Mutations in a minibinder against a bacterial PIN domain-containing protein

The binder covered a largely helical surface of a bacterial PIN domain-containing protein, where aromatic and aliphatic side chains lay among charged residues and were bordered by loops. All structures and outcomes described here were computed, and none was measured experimentally.

Target sequence: MDSTVPSYYFDERETLKAFTEVTRKWWSEMSSYYDLYISDAVLQELTDGNYPRKAEIIHLVSTIPLLPPTSALEQVVEFYLANYVMPRSLVGDALHLAYASYFDIQYLLTWNCNHLANANKRKHIRVINARLGLSTPEIVTPLELFKEENNL

Starting binder sequence: NPLMLSNMSPEQRRAYSRLLRRSRELVRRAADNDDDGDGDGPLPGMSPEDRKELQELMFEWLRSLQ

Structure prediction before any mutation:
Amino acid sequence: MDSTVPSYYFDERETLKAFTEVTRKWWSEMSSYYDLYISDAVLQELTDGNYPRKAEIIHLVSTIPLLPPTSALEQVVEFYLANYVMPRSLVGDALHLAYASYFDIQYLLTWNCNHLANANKRKHIRVINARLGLSTPEIVTPLELFKEENNL
Amino acid sequence: NPLMLSNMSPEQRRAYSRLLRRSRELVRRAADNDDDGDGDGPLPGMSPEDRKELQELMFEWLRSLQ
């Protein structure tokens, strides 16, 4: 998961209340059915960010296994930027995609998926990852993970 | 509860299905916008009007689960 999910769990802005309630509901009811991971980059974003409830956000994610920083990830990100997977202004999102792809993560859970929502972009990502020998995560919001487990 | 969708009533599943379908459409519309970047909140390319609609659908679904 990226930093947007735990940060919205504790968001108190009234204009975002529905997103916070859906995030909390997913966490309480569905998260135990997944093997959760965060990257070192996600932890860094949460630590460096200006969150009113930062300590609670850090505590929420403190039990989640950390995907270690790996020198190959910088090369993956540069390949994404060179092949126009993302603009250079979105290098943080490119890094989250690189972590999820490199570690063979099934779902990249994010509220910030709109840059990747285009079907042509998703096909392009799959092609670029295949050239790197990487799988591509399904990029989803918490709304999409209230679905039934299919492999009973 | 690993079977949240299967535990919903037909009405609750319809509300969830409307929410999912519309959220994908609105996210796709946001993806077609310029790199706006200055939006504060989830789905930063989404217009305030579209974000309000999505929240209304979320609340509709959440209320149906009570």

The 66-residue minibinder had two helices joined by a long loop. Its first helix lay against target N114, L143, E144 and F146, and its second against target K17, A18, F19 and V22. The connecting loop reached target Y8, R13, L16 and W111. Each candidate was made by mutating the best design so far and was compared with it.

Candidate 1. S23E left predicted binding essentially unchanged. In the first helix, serine had only grazed target L143. Glutamate rested against target L143 and E144 and hydrogen-bonded to T141, but its negative charge near E144 may have offset those gains. The starting design was retained.

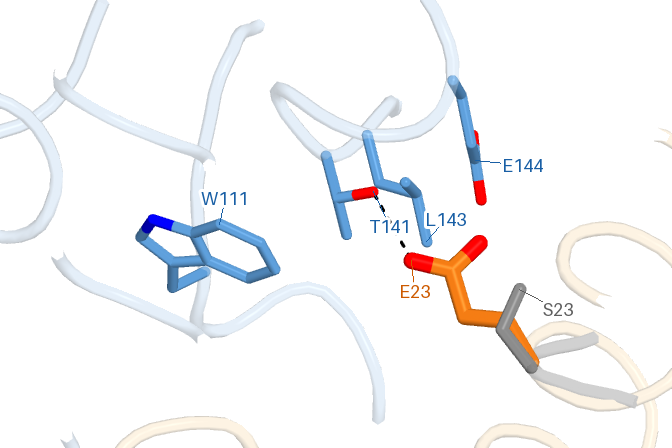
S23E beside target W111, T141, L143 and E144, with the old side chain in gray, the new one in orange and target residues in blue. Here and below, any dashes link polar atoms that lie close in one sampled model; some don't hold up in repeat predictions, and the text doesn't count them.

Candidate 2. S23I was predicted to weaken binding and was dropped. Isoleucine made fuller contact with target L143 than serine had, while binder Q55 lost its hydrogen bond to the backbone of target A18. Since serine and glutamate both fared better, this position may suit a polar side chain.

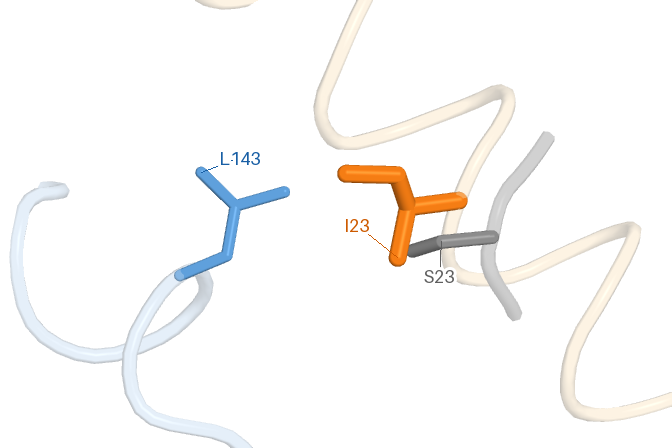
S23I beside target L143.

Candidate 3. With M4Q/Y16D/L54F, the modelled interaction became far weaker, and the binder could not be placed reliably. Binder Y16 had hydrogen-bonded to the backbone of target L143 and lain against F146, binder L54 had contacted target F19, and binder M4 had lacked a steady partner. Losing the tyrosine ring or crowding the leucine site could explain the result, but the effects were not separated.

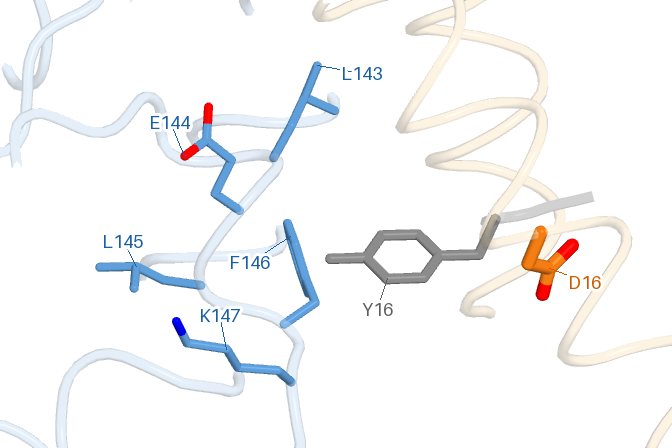
Y16D with target L143, E144, L145, F146 and K147, the variant superimposed on the earlier design's pose.

Candidate 4. G41L improved predicted binding. In the connecting loop, glycine had scarcely reached target Y8, whereas leucine hydrogen-bonded to it through the backbone and laid its side chain against target L16. Neighboring binder D40 gained backbone hydrogen bonds to target Y8 and R13, and binder L43 met target F19. Replacing flexible glycine with a hydrophobic residue probably helped seat the loop. This became the best design so far.

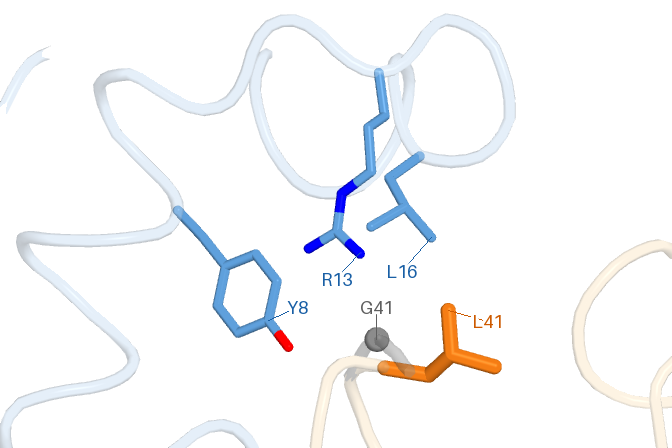
G41L with target Y8, R13 and L16.

Candidate 5. N1S/L3A/S23E made no appreciable difference to predicted binding and was not kept. In the binder's N-terminal tail, position 1 lost its contacts with target E29 and Y33, and position 3 exchanged target K25, E29 and F146 for Y33. Binder E23 again hydrogen-bonded to target T141 near the like charge of E144. Gains along the first helix may have balanced the losses in the tail.

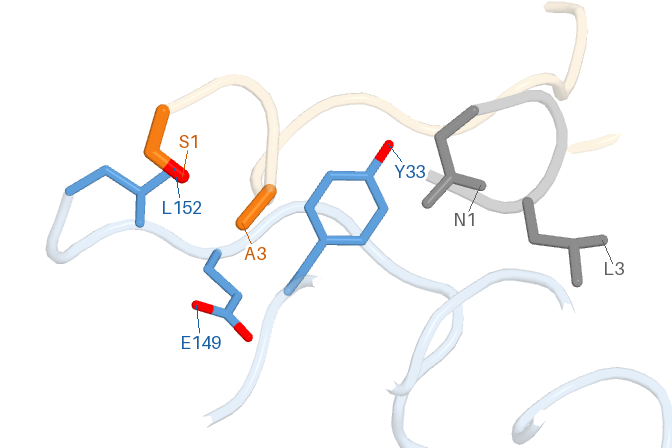
L3A and N1S with target Y33, E149 and L152, the old binder superimposed on the new pose.

Candidate 6. D32E/L43A/P44A reduced predicted binding. Binder L43 had contacted target F19 and formed a backbone hydrogen bond with W111, while binder P44 had engaged target N112, N114 and H115. The alanines merely brushed target C113. In the first helix, D32E removed a hydrogen bond to target N118. A looser connecting loop was a plausible cause, although no single mutation could be blamed.

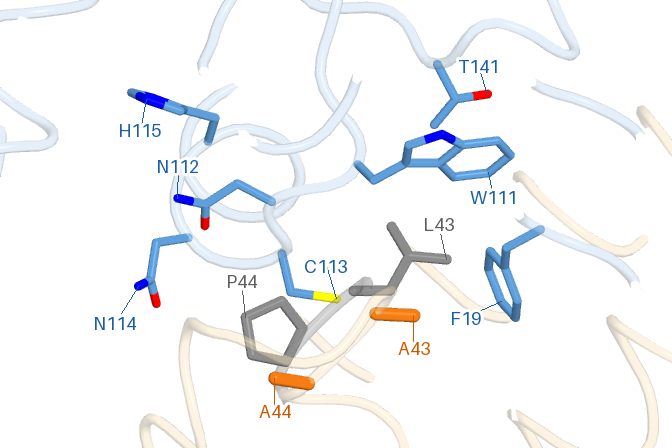
L43A and P44A with target F19, W111, N112, C113, N114, H115 and T141.

Candidate 7. L54Q made the modelled interaction much weaker. Like leucine, glutamine reached from the second helix to target F19, and the only contact lost was between binder A31 and target A117. The contacts alone did not explain so large a drop. A polar amide was probably a poor substitute for hydrocarbon against the aromatic ring.

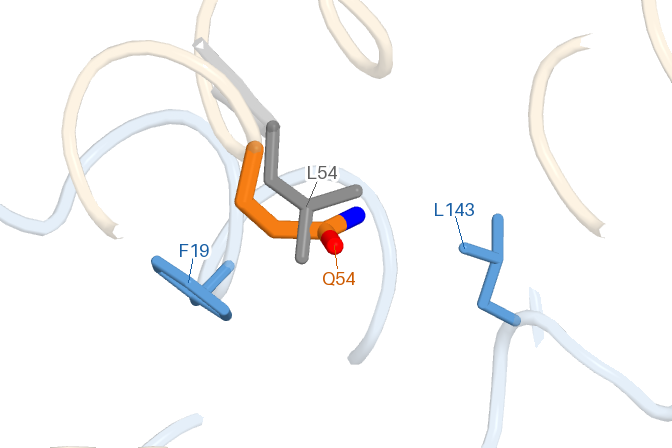
L54Q beside target F19 and L143.

Candidate 8. After L20Y/D36E/D40Y, predicted binding was about the same, and the mutations were set aside. Binder Y20 kept the leucine's contact with target E144 and added a hydrogen bond to K147. In the loop, position 36 lost its faint contacts with target S89 and H115, and binder L43 left target F19. Binder Y40 preserved the hydrogen bonds to target Y8 and R13, which came from its backbone.

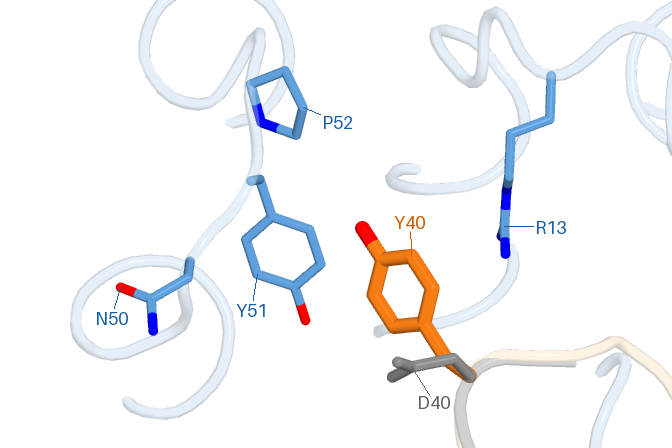
D40Y with target R13, N50, Y51 and P52.

Candidate 9. N1S/L5Y/R28Q was predicted to strengthen binding. In the tail, L5 had rested on target K147 and E148. Tyrosine stayed against K147 and added backbone hydrogen bonds to target F146 and E148. Binder S1 hydrogen-bonded to target E29, whose backbone the asparagine had engaged, and binder Q28 skimmed target A117, N118 and A119, where arginine had made no steady contact. Firmer attachment of the tail was a plausible explanation, though no mutation was isolated. All three were carried forward with G41L.

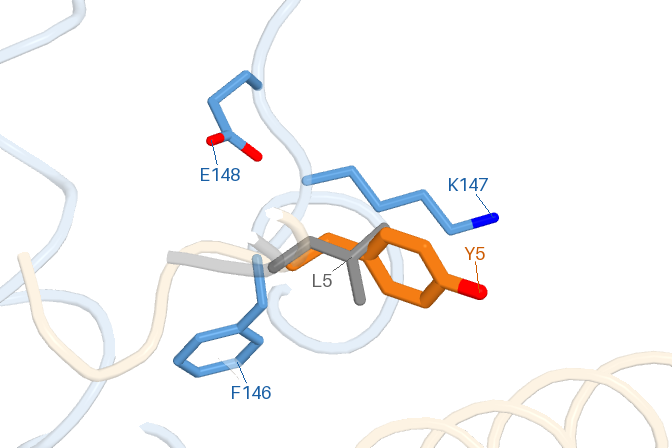
L5Y with target F146, K147 and E148.

Candidate 10. R24K left the modelled interaction about as strong as before and was not adopted. The arginine's salt bridge from the first helix to target E144 gave way to simple contact. Lysine retained the positive charge, which may have sufficed beside this acidic residue.

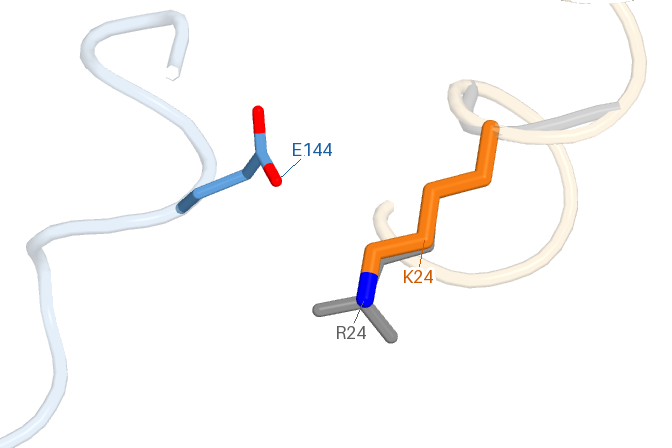
R24K beside target E144.

Candidate 11. With L19Q, predicted binding was reduced. Leucine in the first helix had sat against target L143, whereas glutamine hardly reached it. The loss suggested that this nonpolar target side chain was better matched by another hydrophobic group.

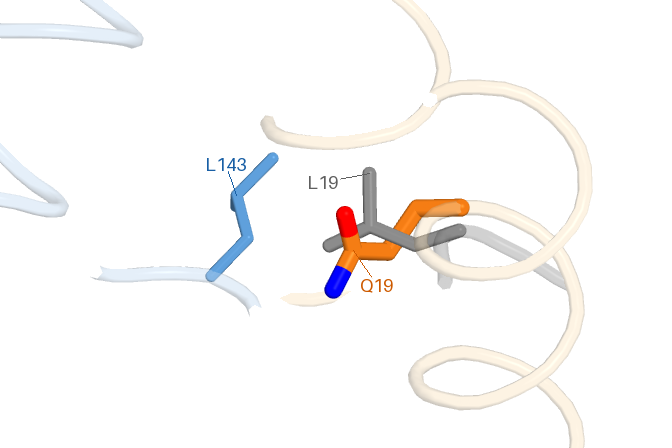
L19Q beside target L143.

Candidate 12. S1K/L3F/L43F sharply reduced predicted binding. Binder K1 lacked the serine's hydrogen bond to target E29, and binder F3 kept the leucine's partners. Binder F43 retained the backbone bond to target W111 and pressed against F19, W111, C113, N114 and T141, while binder R24 lost its salt bridge to target E144. The larger rings may have strained the fit despite the added contacts, but the cause remained unresolved.

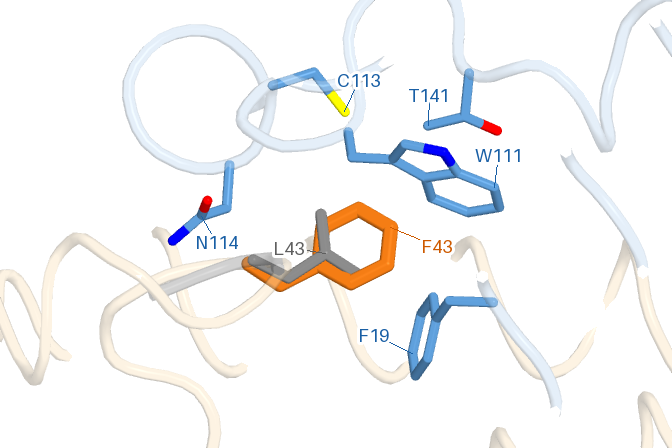
L43F with target F19, W111, C113, N114 and T141.

Candidate 13. R24D/D36H/P44L was predicted to weaken binding greatly. The binder adopted a different pose, with position 24 hydrogen-bonded to target S71 instead of paired with E144. Binder position 44 lost target N112, and position 36 lost its marginal contact with target H115. Repulsion between the new aspartate and target E144, or removal of the loop's rigid proline, could have disfavored the earlier arrangement.

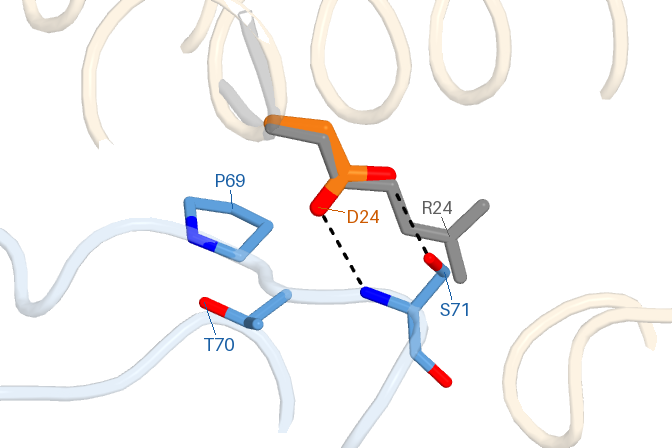
R24D with target P69, T70 and S71, the old binder superimposed on the new pose.

Candidate 14. D40R had little effect on predicted binding and was not retained. Despite the charge reversal, the backbone hydrogen bonds to target Y8 and R13 persisted, as they had with tyrosine. In designs carrying G41L, this loop position appeared to act mainly through its main chain.

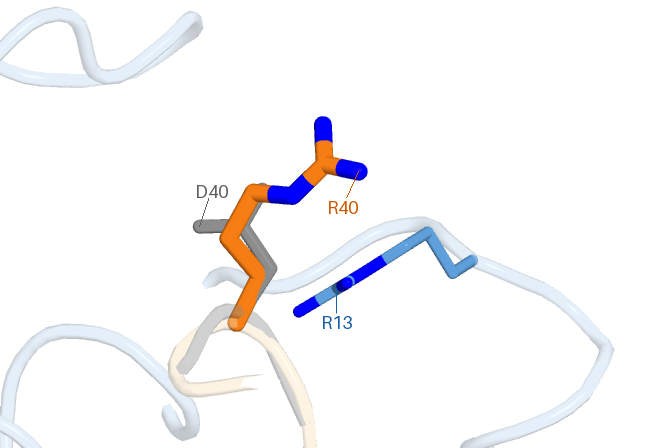
D40R beside target R13.

Candidate 15. With S6G/Y16S/M46R, the modelled interaction weakened markedly. Binder S16 kept none of the tyrosine's contacts with target L143, F146 and K147, and binder G6 lacked the serine's hydrogen bond to target E148. Binder R46 only grazed target N114. The pose shifted, and the tail lost contacts with target K25 and E29. As in candidate 3, removing binder Y16 was a likely contributor, but other mutations accompanied it.

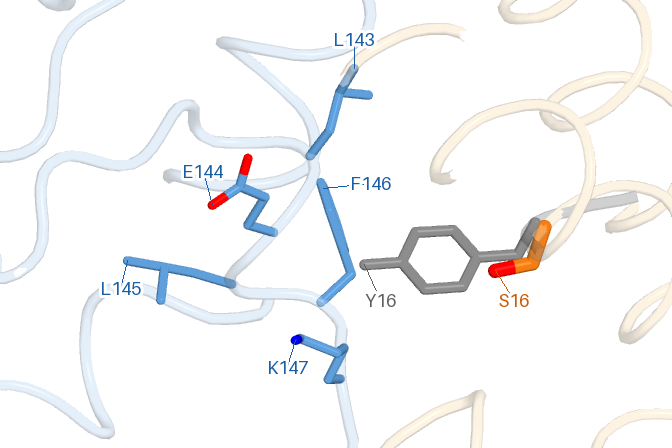
Y16S with target L143, E144, L145, F146 and K147.

Candidate 16. D36A left predicted binding effectively unchanged, so the best design so far stood. Aspartate and alanine each made only glancing contact with target H115, suggesting that the carboxylate in this part of the loop contributed little.

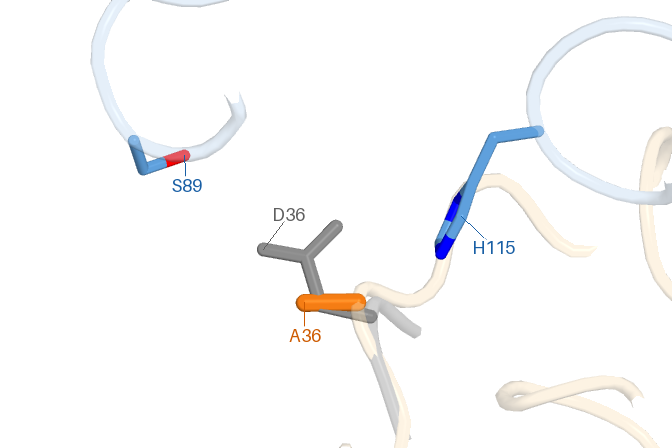
D36A with target S89 and H115.

Candidate 17. D36P was predicted neither to strengthen nor to weaken binding appreciably, and it was not kept. The faint contact with target H115 disappeared. Tolerance of proline, which restricts the backbone, was consistent with a position peripheral to the interface.

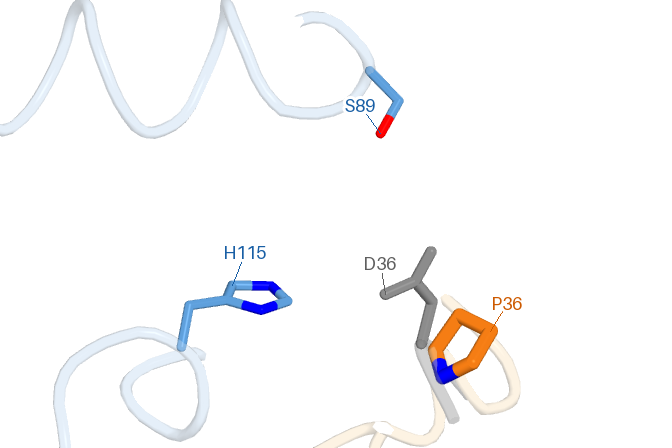
D36P with target S89 and H115.

Candidate 18. L54N greatly reduced predicted binding. Asparagine scarcely reached target F19, against which leucine had rested. Binder S1 also lost its hydrogen bond to target E29, and binder R24 its salt bridge to target E144. Together with L54Q, this pointed to a need for a hydrophobic side chain here.

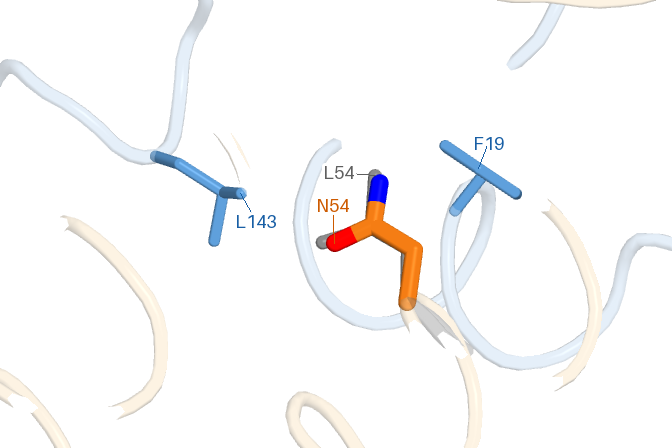
L54N beside target F19 and L143.

The best design overall was candidate 9, which carried N1S/L5Y/R28Q/G41L relative to the start. Its interface was modelled with confidence, and its predicted binding was much improved over that of the starting design.

Final binder sequence: SPLMYSNMSPEQRRAYSRLLRRSRELVQRAADNDDDGDGDLPLPGMSPEDRKELQELMFEWLRSLQ

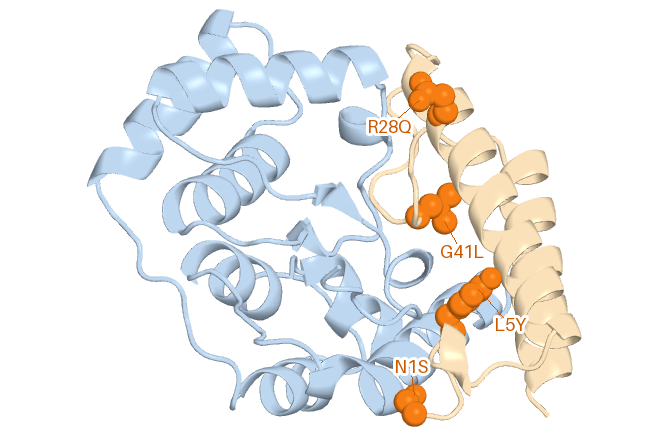
The whole final complex, with the target in pale blue, the binder in pale orange and side chains that differ from the start as orange spheres.

For this target, the predictions favored hydrophobic coverage of F19 and L143. Single mutations gave the clearest support for leucine at binder positions 54 and 19, while combined mutations suggested keeping tyrosine at position 16, against target F146. Binder M58, F59 and W61 extended this nonpolar face but were never varied. In the connecting loop, the predictions favored leucine over glycine at position 41 and, less directly, retention of L43 and P44. They also favored a tail whose backbone hydrogen-bonded to target F146 and E148, as seen with binder Y5. Either arginine or lysine served at binder position 24, opposite target E144, and positions 36 and 40 accepted varied side chains.

The changes to avoid, according to the predictions, were polar amides at binder positions 19 and 54 and isoleucine at position 23. Combinations that removed binder Y16 or P44, resized L43 or made position 24 acidic were also disfavored, even when they added contacts.